The starting design is a 116-residue nanobody modelled against a bacterial HTH arsR-type domain-containing protein. All structures and binding effects here are computed, and would need experiments to confirm them.

Target: MHAAQSRTDEQLRALADPTRRAIVAMVAQGEHPAGRIAESFAMTRPAVSRHLRVLRLAGLIAMREDGTQKLYTADLDTLRALSTWFAGFWDTGLPRLKDLAETEAKST

Starting nanobody: QVQLQESGGGLVQAGGSLRLSCAASGNTEIIFWEGWYRQAPGKEREFVAGILLDVTKYADSVKGRFTISRDNAKNTVYLQMNSLKPEDTAVYYCAAFDLDNMRPYWGQGTQVTVSS

Numbering runs sequentially along each chain, without an antibody scheme. The nanobody lies across a mostly helical surface. Its F32 and W33 (CDR1), L52 (CDR2) and F97 (CDR3) surround target F86, while L53 and V55 reach target V24 and L79. Framework Y37 hydrogen-bonds to the target backbone, and W106 meets target W90. Each variant is compared with the parent, the best design so far.

## L53F + L99V

L53F + L99V brings a predicted gain in binding and becomes the parent. In CDR2, L53 rests against target V24, whereas F53 also reaches L15, R21, A25 and L79. In CDR3, L99 only grazes the target, while V99 settles against target L12 and A16. Either improvement in nonpolar fit could contribute.

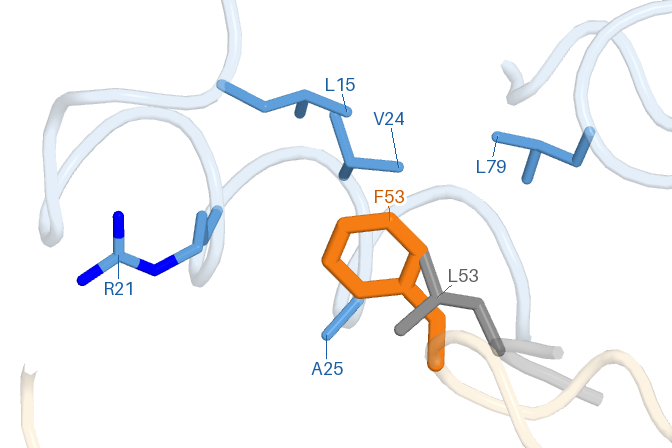
L53F beside target L15, R21, V24, A25 and L79, with the old side chain gray, the new one orange and the target blue. Throughout, dashed lines are the polar contacts of just the one model drawn; the description keeps to bonds found in a majority of the models.

## W33V + F97D

With W33V + F97D included, the binder is expected to fall far behind the parent, and it cannot be placed reliably. Both original rings touch target F86 and W90. Shrinking one and replacing the other with a charge probably strips this greasy patch of its cover.

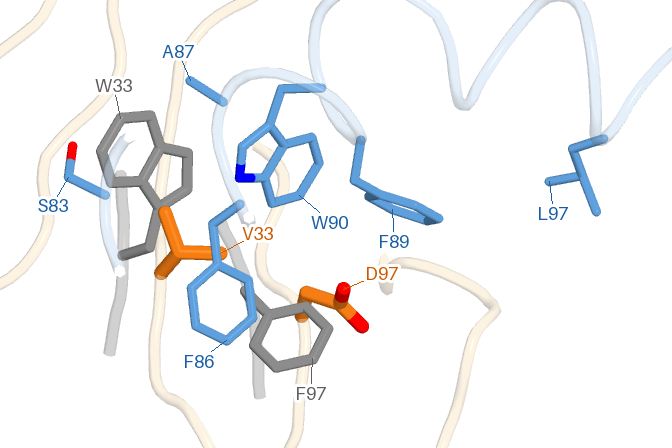
W33V + F97D near target S83, F86, W90 and L97.

## D54V + D100E

Given D54V + D100E, the binder is predicted to bind more strongly, and both are kept. CDR2 position 54 trades a hydrogen bond to target Q29 for nonpolar contact with A28. In CDR3, D100 merely brushes target R21, but the longer glutamate forms a salt bridge with it. The extra reach plausibly helps, though its share is unknown.

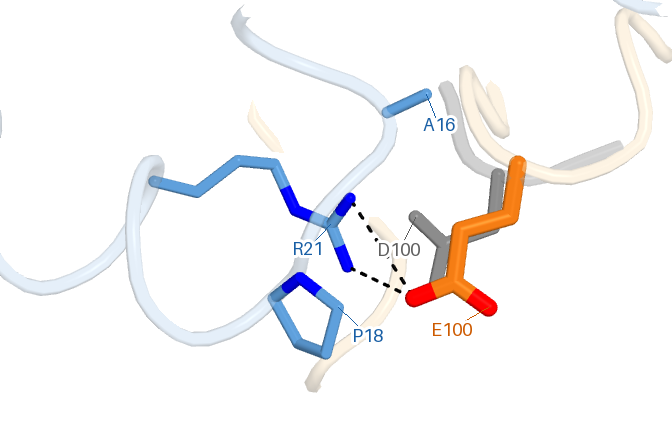
D100E near target A16, P18 and R21, with the old binder laid onto the new pose.

## V99L + E100M + M102W

Per the model, V99L + E100M + M102W lowers affinity, so the parent stays. Within CDR3, L99 keeps target L12 and L15 but loses A16 and R21, and neutral M100 forfeits the salt bridge. W102 exchanges target A101 for W85, apparently without making up the difference.

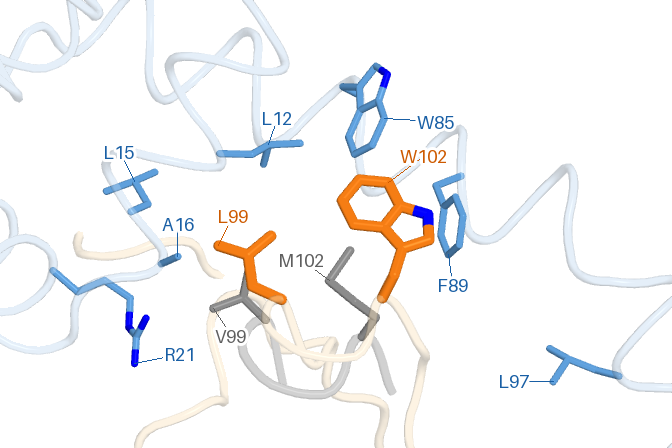
V99L and M102W near target L12, L15, A16, R21 and W85.

## K57V

With K57V in place, the modelled binder roughly matches the parent, which is retained. This CDR2 side chain moves from target T84 and A87 to R80 and S83, suggesting that the lysine's charge adds little.

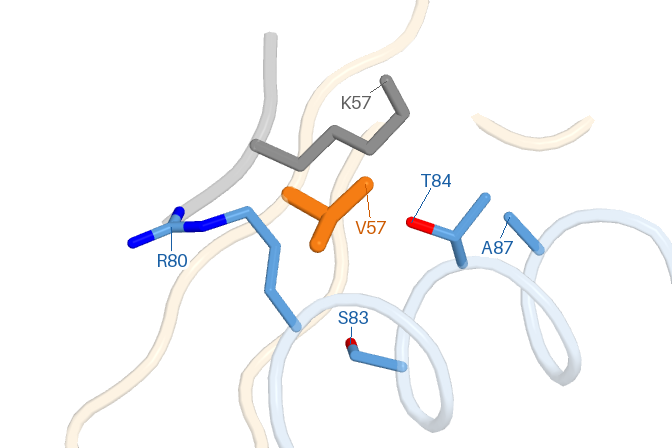
K57V beside target R80, S83, T84 and A87.

## F32I

In the presence of F32I, predicted binding is enhanced, and the substitution is carried forward. Isoleucine touches the same target residues as the ring did: L15, R21 and F86. Nearby, binder W33 regains target W90 and F53 regains L15, while other contacts lapse. A smaller side chain may let its neighbors settle, but the contacts give no clear explanation.

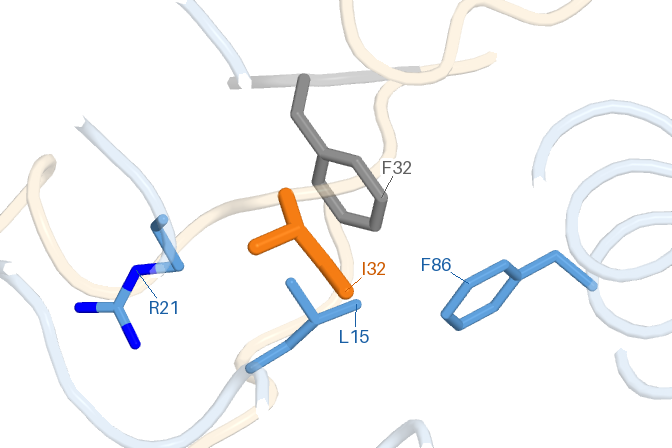
F32I among target L15, R21 and F86.

## I30R + F97Y

I30R + F97Y makes little computed difference and is not kept. CDR1 position 30 skims target R21 with either side chain. Y97 preserves the contacts with target F86 and W90, so a similar ring with an added hydroxyl seems tolerated.

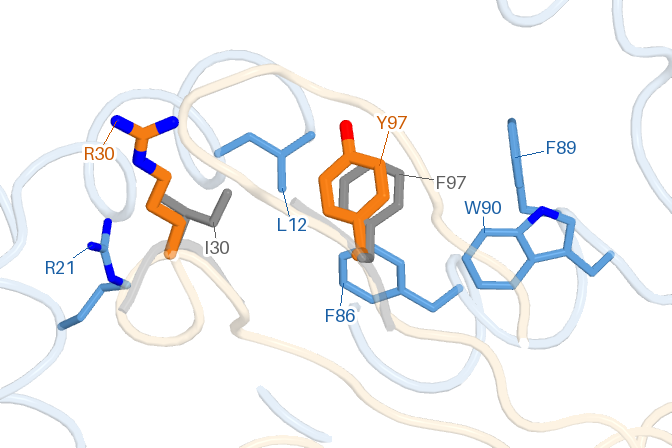
I30R + F97Y near target R21, F86 and W90.

## L52T + V99I

Carrying L52T + V99I, the binder is expected to underperform the parent badly. L52 nestles among target L79, L82, S83 and F86, while the small, polar threonine only grazes S83. I99 loses target L15 and R21, and binder F53 and V54 also shed contacts. Vacating the hydrophobic site at 52 is a likely cause, though it is not isolated.

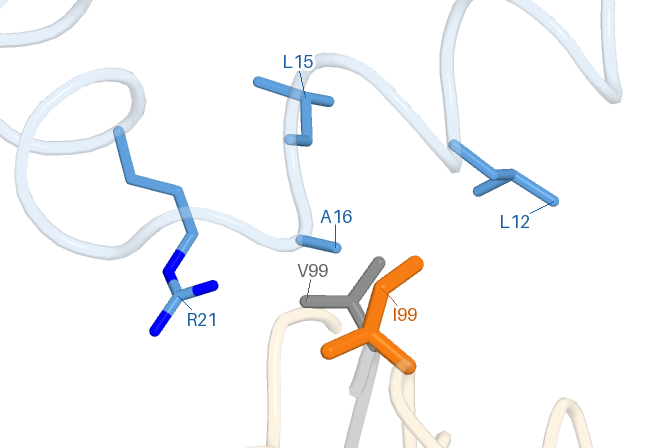
V99I near target L12, L15, A16 and R21.

## V54R + F97W

After V54R + F97W, the binder is predicted to bind less strongly, and the parent stands. R54 still touches target A28, but its charge finds no partner. W97 keeps target F86 and swaps W90 for W85 and F89, while binder W33 loses target S83. The bulkier ring may disturb the fit, or the arginine may be responsible.

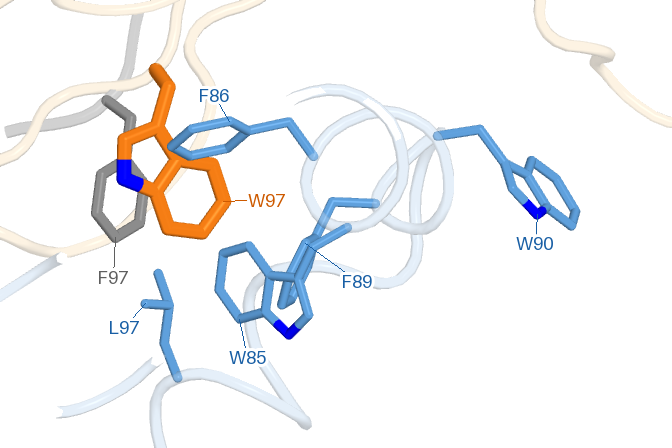
F97W among target W85, F86, F89 and W90.

## L52I + F53H + F97R

The model indicates that L52I + F53H + F97R sharply lowers affinity, leaving no dependable binding pose. In the parent, these positions cover target residues including V24, L79, L82 and F86. Polar histidine and charged arginine probably suit that surface poorly, while the isoleucine is a milder change.

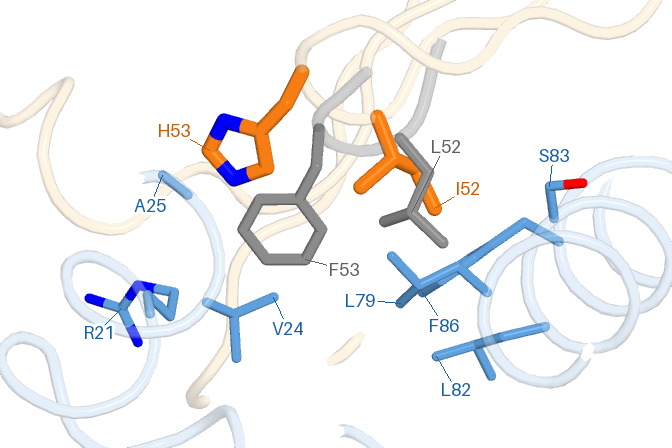
L52I and F53H near target V24, A25, L79, L82 and F86, with the variant laid onto the earlier design's pose.

## I30G + K57P + P104M

With I30G + K57P + P104M, the modelled binder outperforms the parent and replaces it. Position 30 still only brushes target R21, and P57 moves from target T84 and A87 to S83. In CDR3, M104 meets target F89, where proline met W90. Glycine and proline also alter backbone flexibility, so the contacts alone cannot assign the benefit.

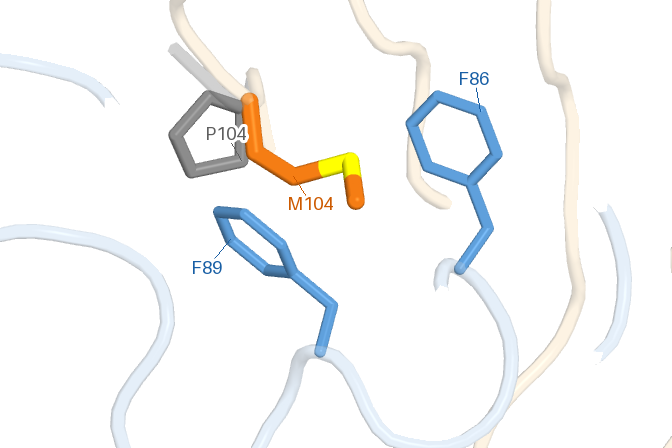
P104M beside target F86 and F89, with the old binder laid onto the new pose.

## F53Y + V55A + F97E

Under F53Y + V55A + F97E, predicted binding is greatly diminished, and the parent remains. The pose shifts: Y53 hydrogen-bonds to the backbone of target R21 but loses L15, while A55 keeps target L79 and R80. E97 loses target L12 and sets a charge against F86, a plausible liability that new hydrogen bonds do not offset.

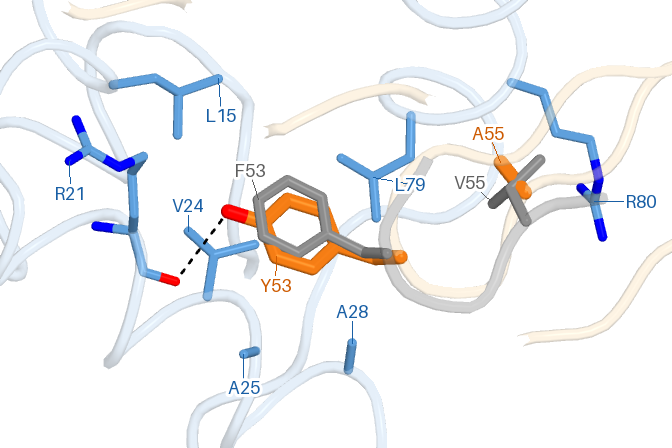
F53Y + V55A near target L15, R21, V24, L79 and R80.

## V55Y + E100M

V55Y + E100M produces a computed loss in binding and is dropped. Y55 adds target S83 to L79 and R80, while binder P57 loses S83. M100 touches target A16 but gives up the R21 salt bridge. Both variants containing E100M fare worse, which suggests that the charge pair matters.

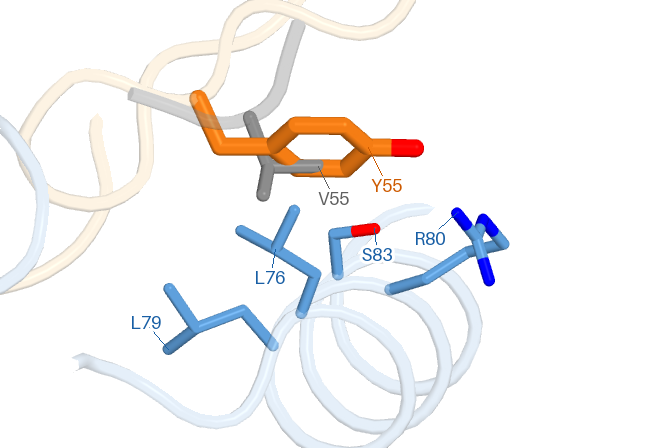
V55Y beside target L76, L79, R80 and S83.

## G30S

With G30S included, the binder is expected to track the parent closely, so glycine stays. Serine likewise only skims target R21, and neighboring binder E29 loses its backbone hydrogen bond there at no evident cost.

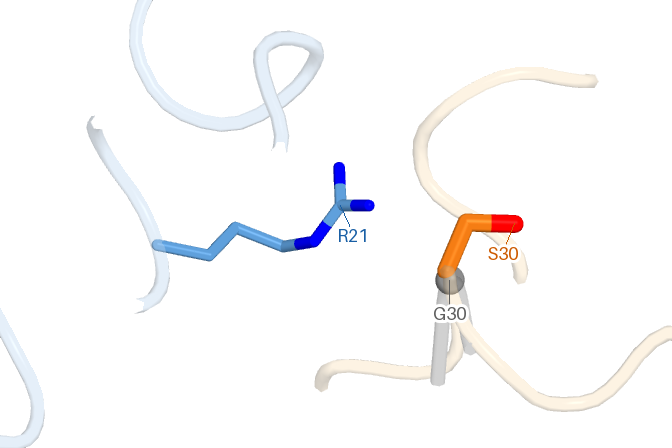
G30S near target R21.

## I32L

Given I32L, the binder is predicted to bind about as strongly, and the parent is unchanged. Leucine keeps target F86 and trades R21 for L15, while binder F53 picks up R21. Either aliphatic shape seems to fit.

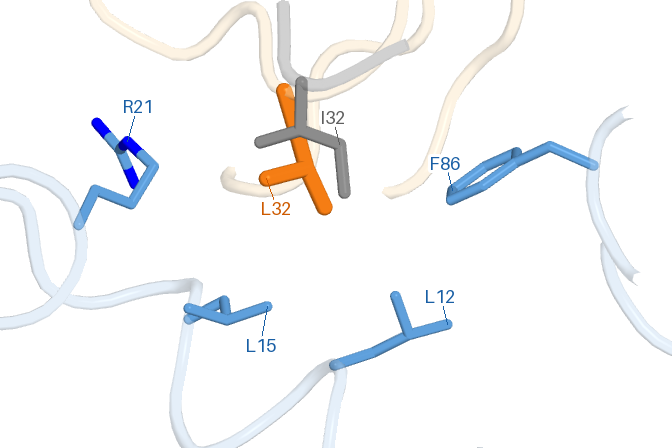
I32L among target L12, L15, R21 and F86.

## L52I

Per the model, L52I probably leaves affinity about the same, and it is not adopted. Isoleucine keeps target L82 and S83 and exchanges L79 for F86. This tolerance suggests that the earlier collapse with L52I + F53H + F97R came mainly from the other two substitutions.

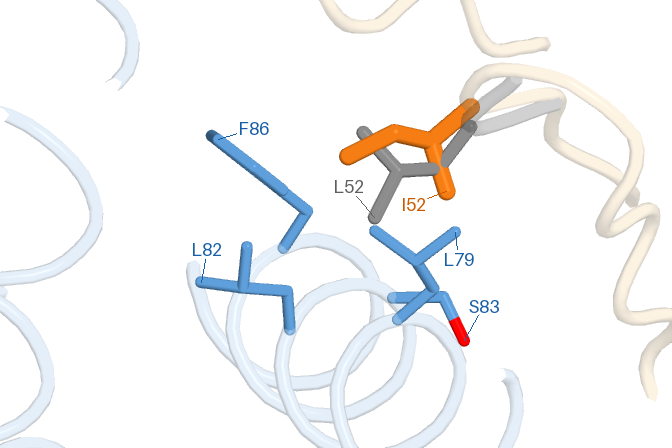
L52I among target L79, L82, S83 and F86.

## V54I

With V54I in place, predicted binding matches the parent's, and valine is retained. The extra carbon reaches target L76 while contact with A28 persists, but added contact does not guarantee a gain.

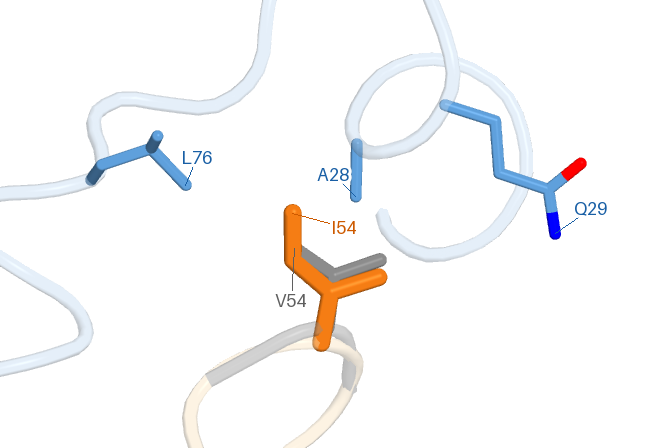
V54I beside target A28, Q29 and L76.

## L52D + F53Y

In the presence of L52D + F53Y, computed binding is far weaker, so the parent stays. D52 hydrogen-bonds to target S83 but abandons L79 and L82, and Y53 loses target L15 and L79. One polar bond seems a poor exchange for this hydrophobic cover.

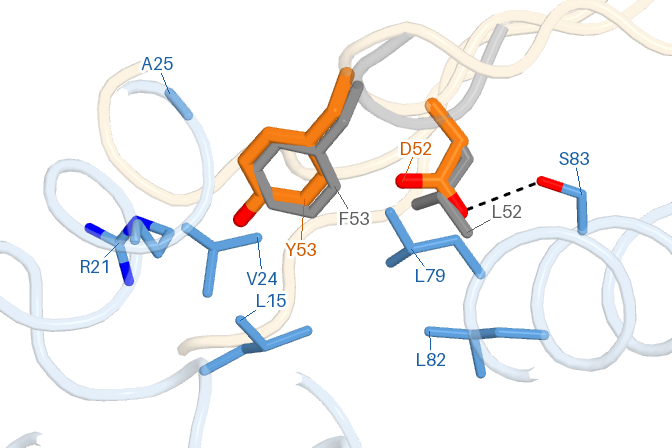
L52D + F53Y near target L15, V24, A25, L79, L82 and S83.

## What the predictions favor

The best design carries I30G + F32I + L53F + D54V + K57P + L99V + D100E + P104M. It is predicted to bind far better than the start, with a confidently modelled interface.

Final nanobody: QVQLQESGGGLVQAGGSLRLSCAASGNTEGIIWEGWYRQAPGKEREFVAGILFVVTPYADSVKGRFTISRDNAKNTVYLQMNSLKPEDTAVYYCAAFDVENMRMYWGQGTQVTVSS

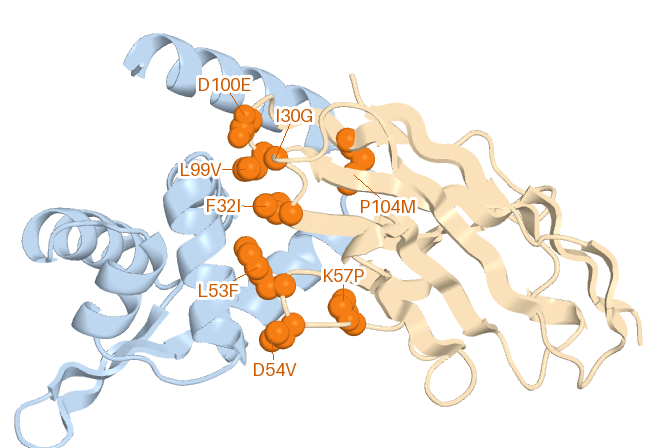
The final complex, with the target pale blue, the binder pale orange and the side chains changed from the start as orange spheres.

The predictions favor a hydrophobic center. Around target L79, L82 and F86, that means leucine or isoleucine at binder positions 32 and 52, tryptophan at 33, and phenylalanine or perhaps tyrosine at 97. Binder F53 bridges target L15, V24, A25 and L79. Compact nonpolar side chains suit the flanks, with V99 against target L12 and A16, and valine or isoleucine at 54 against A28. Binder E100 supplies a negative partner for target R21, while positions 30 and 57 appear tolerant.

The predictions disfavor charge at binder position 97, small polar or charged residues at 52, more polar rings at 53, and loss of the glutamate at 100. Larger residues at 55, 99 and 102, or tryptophan at 97, bring no predicted benefit. These warnings all come from combined substitutions, so the cost of each alone remains uncertain.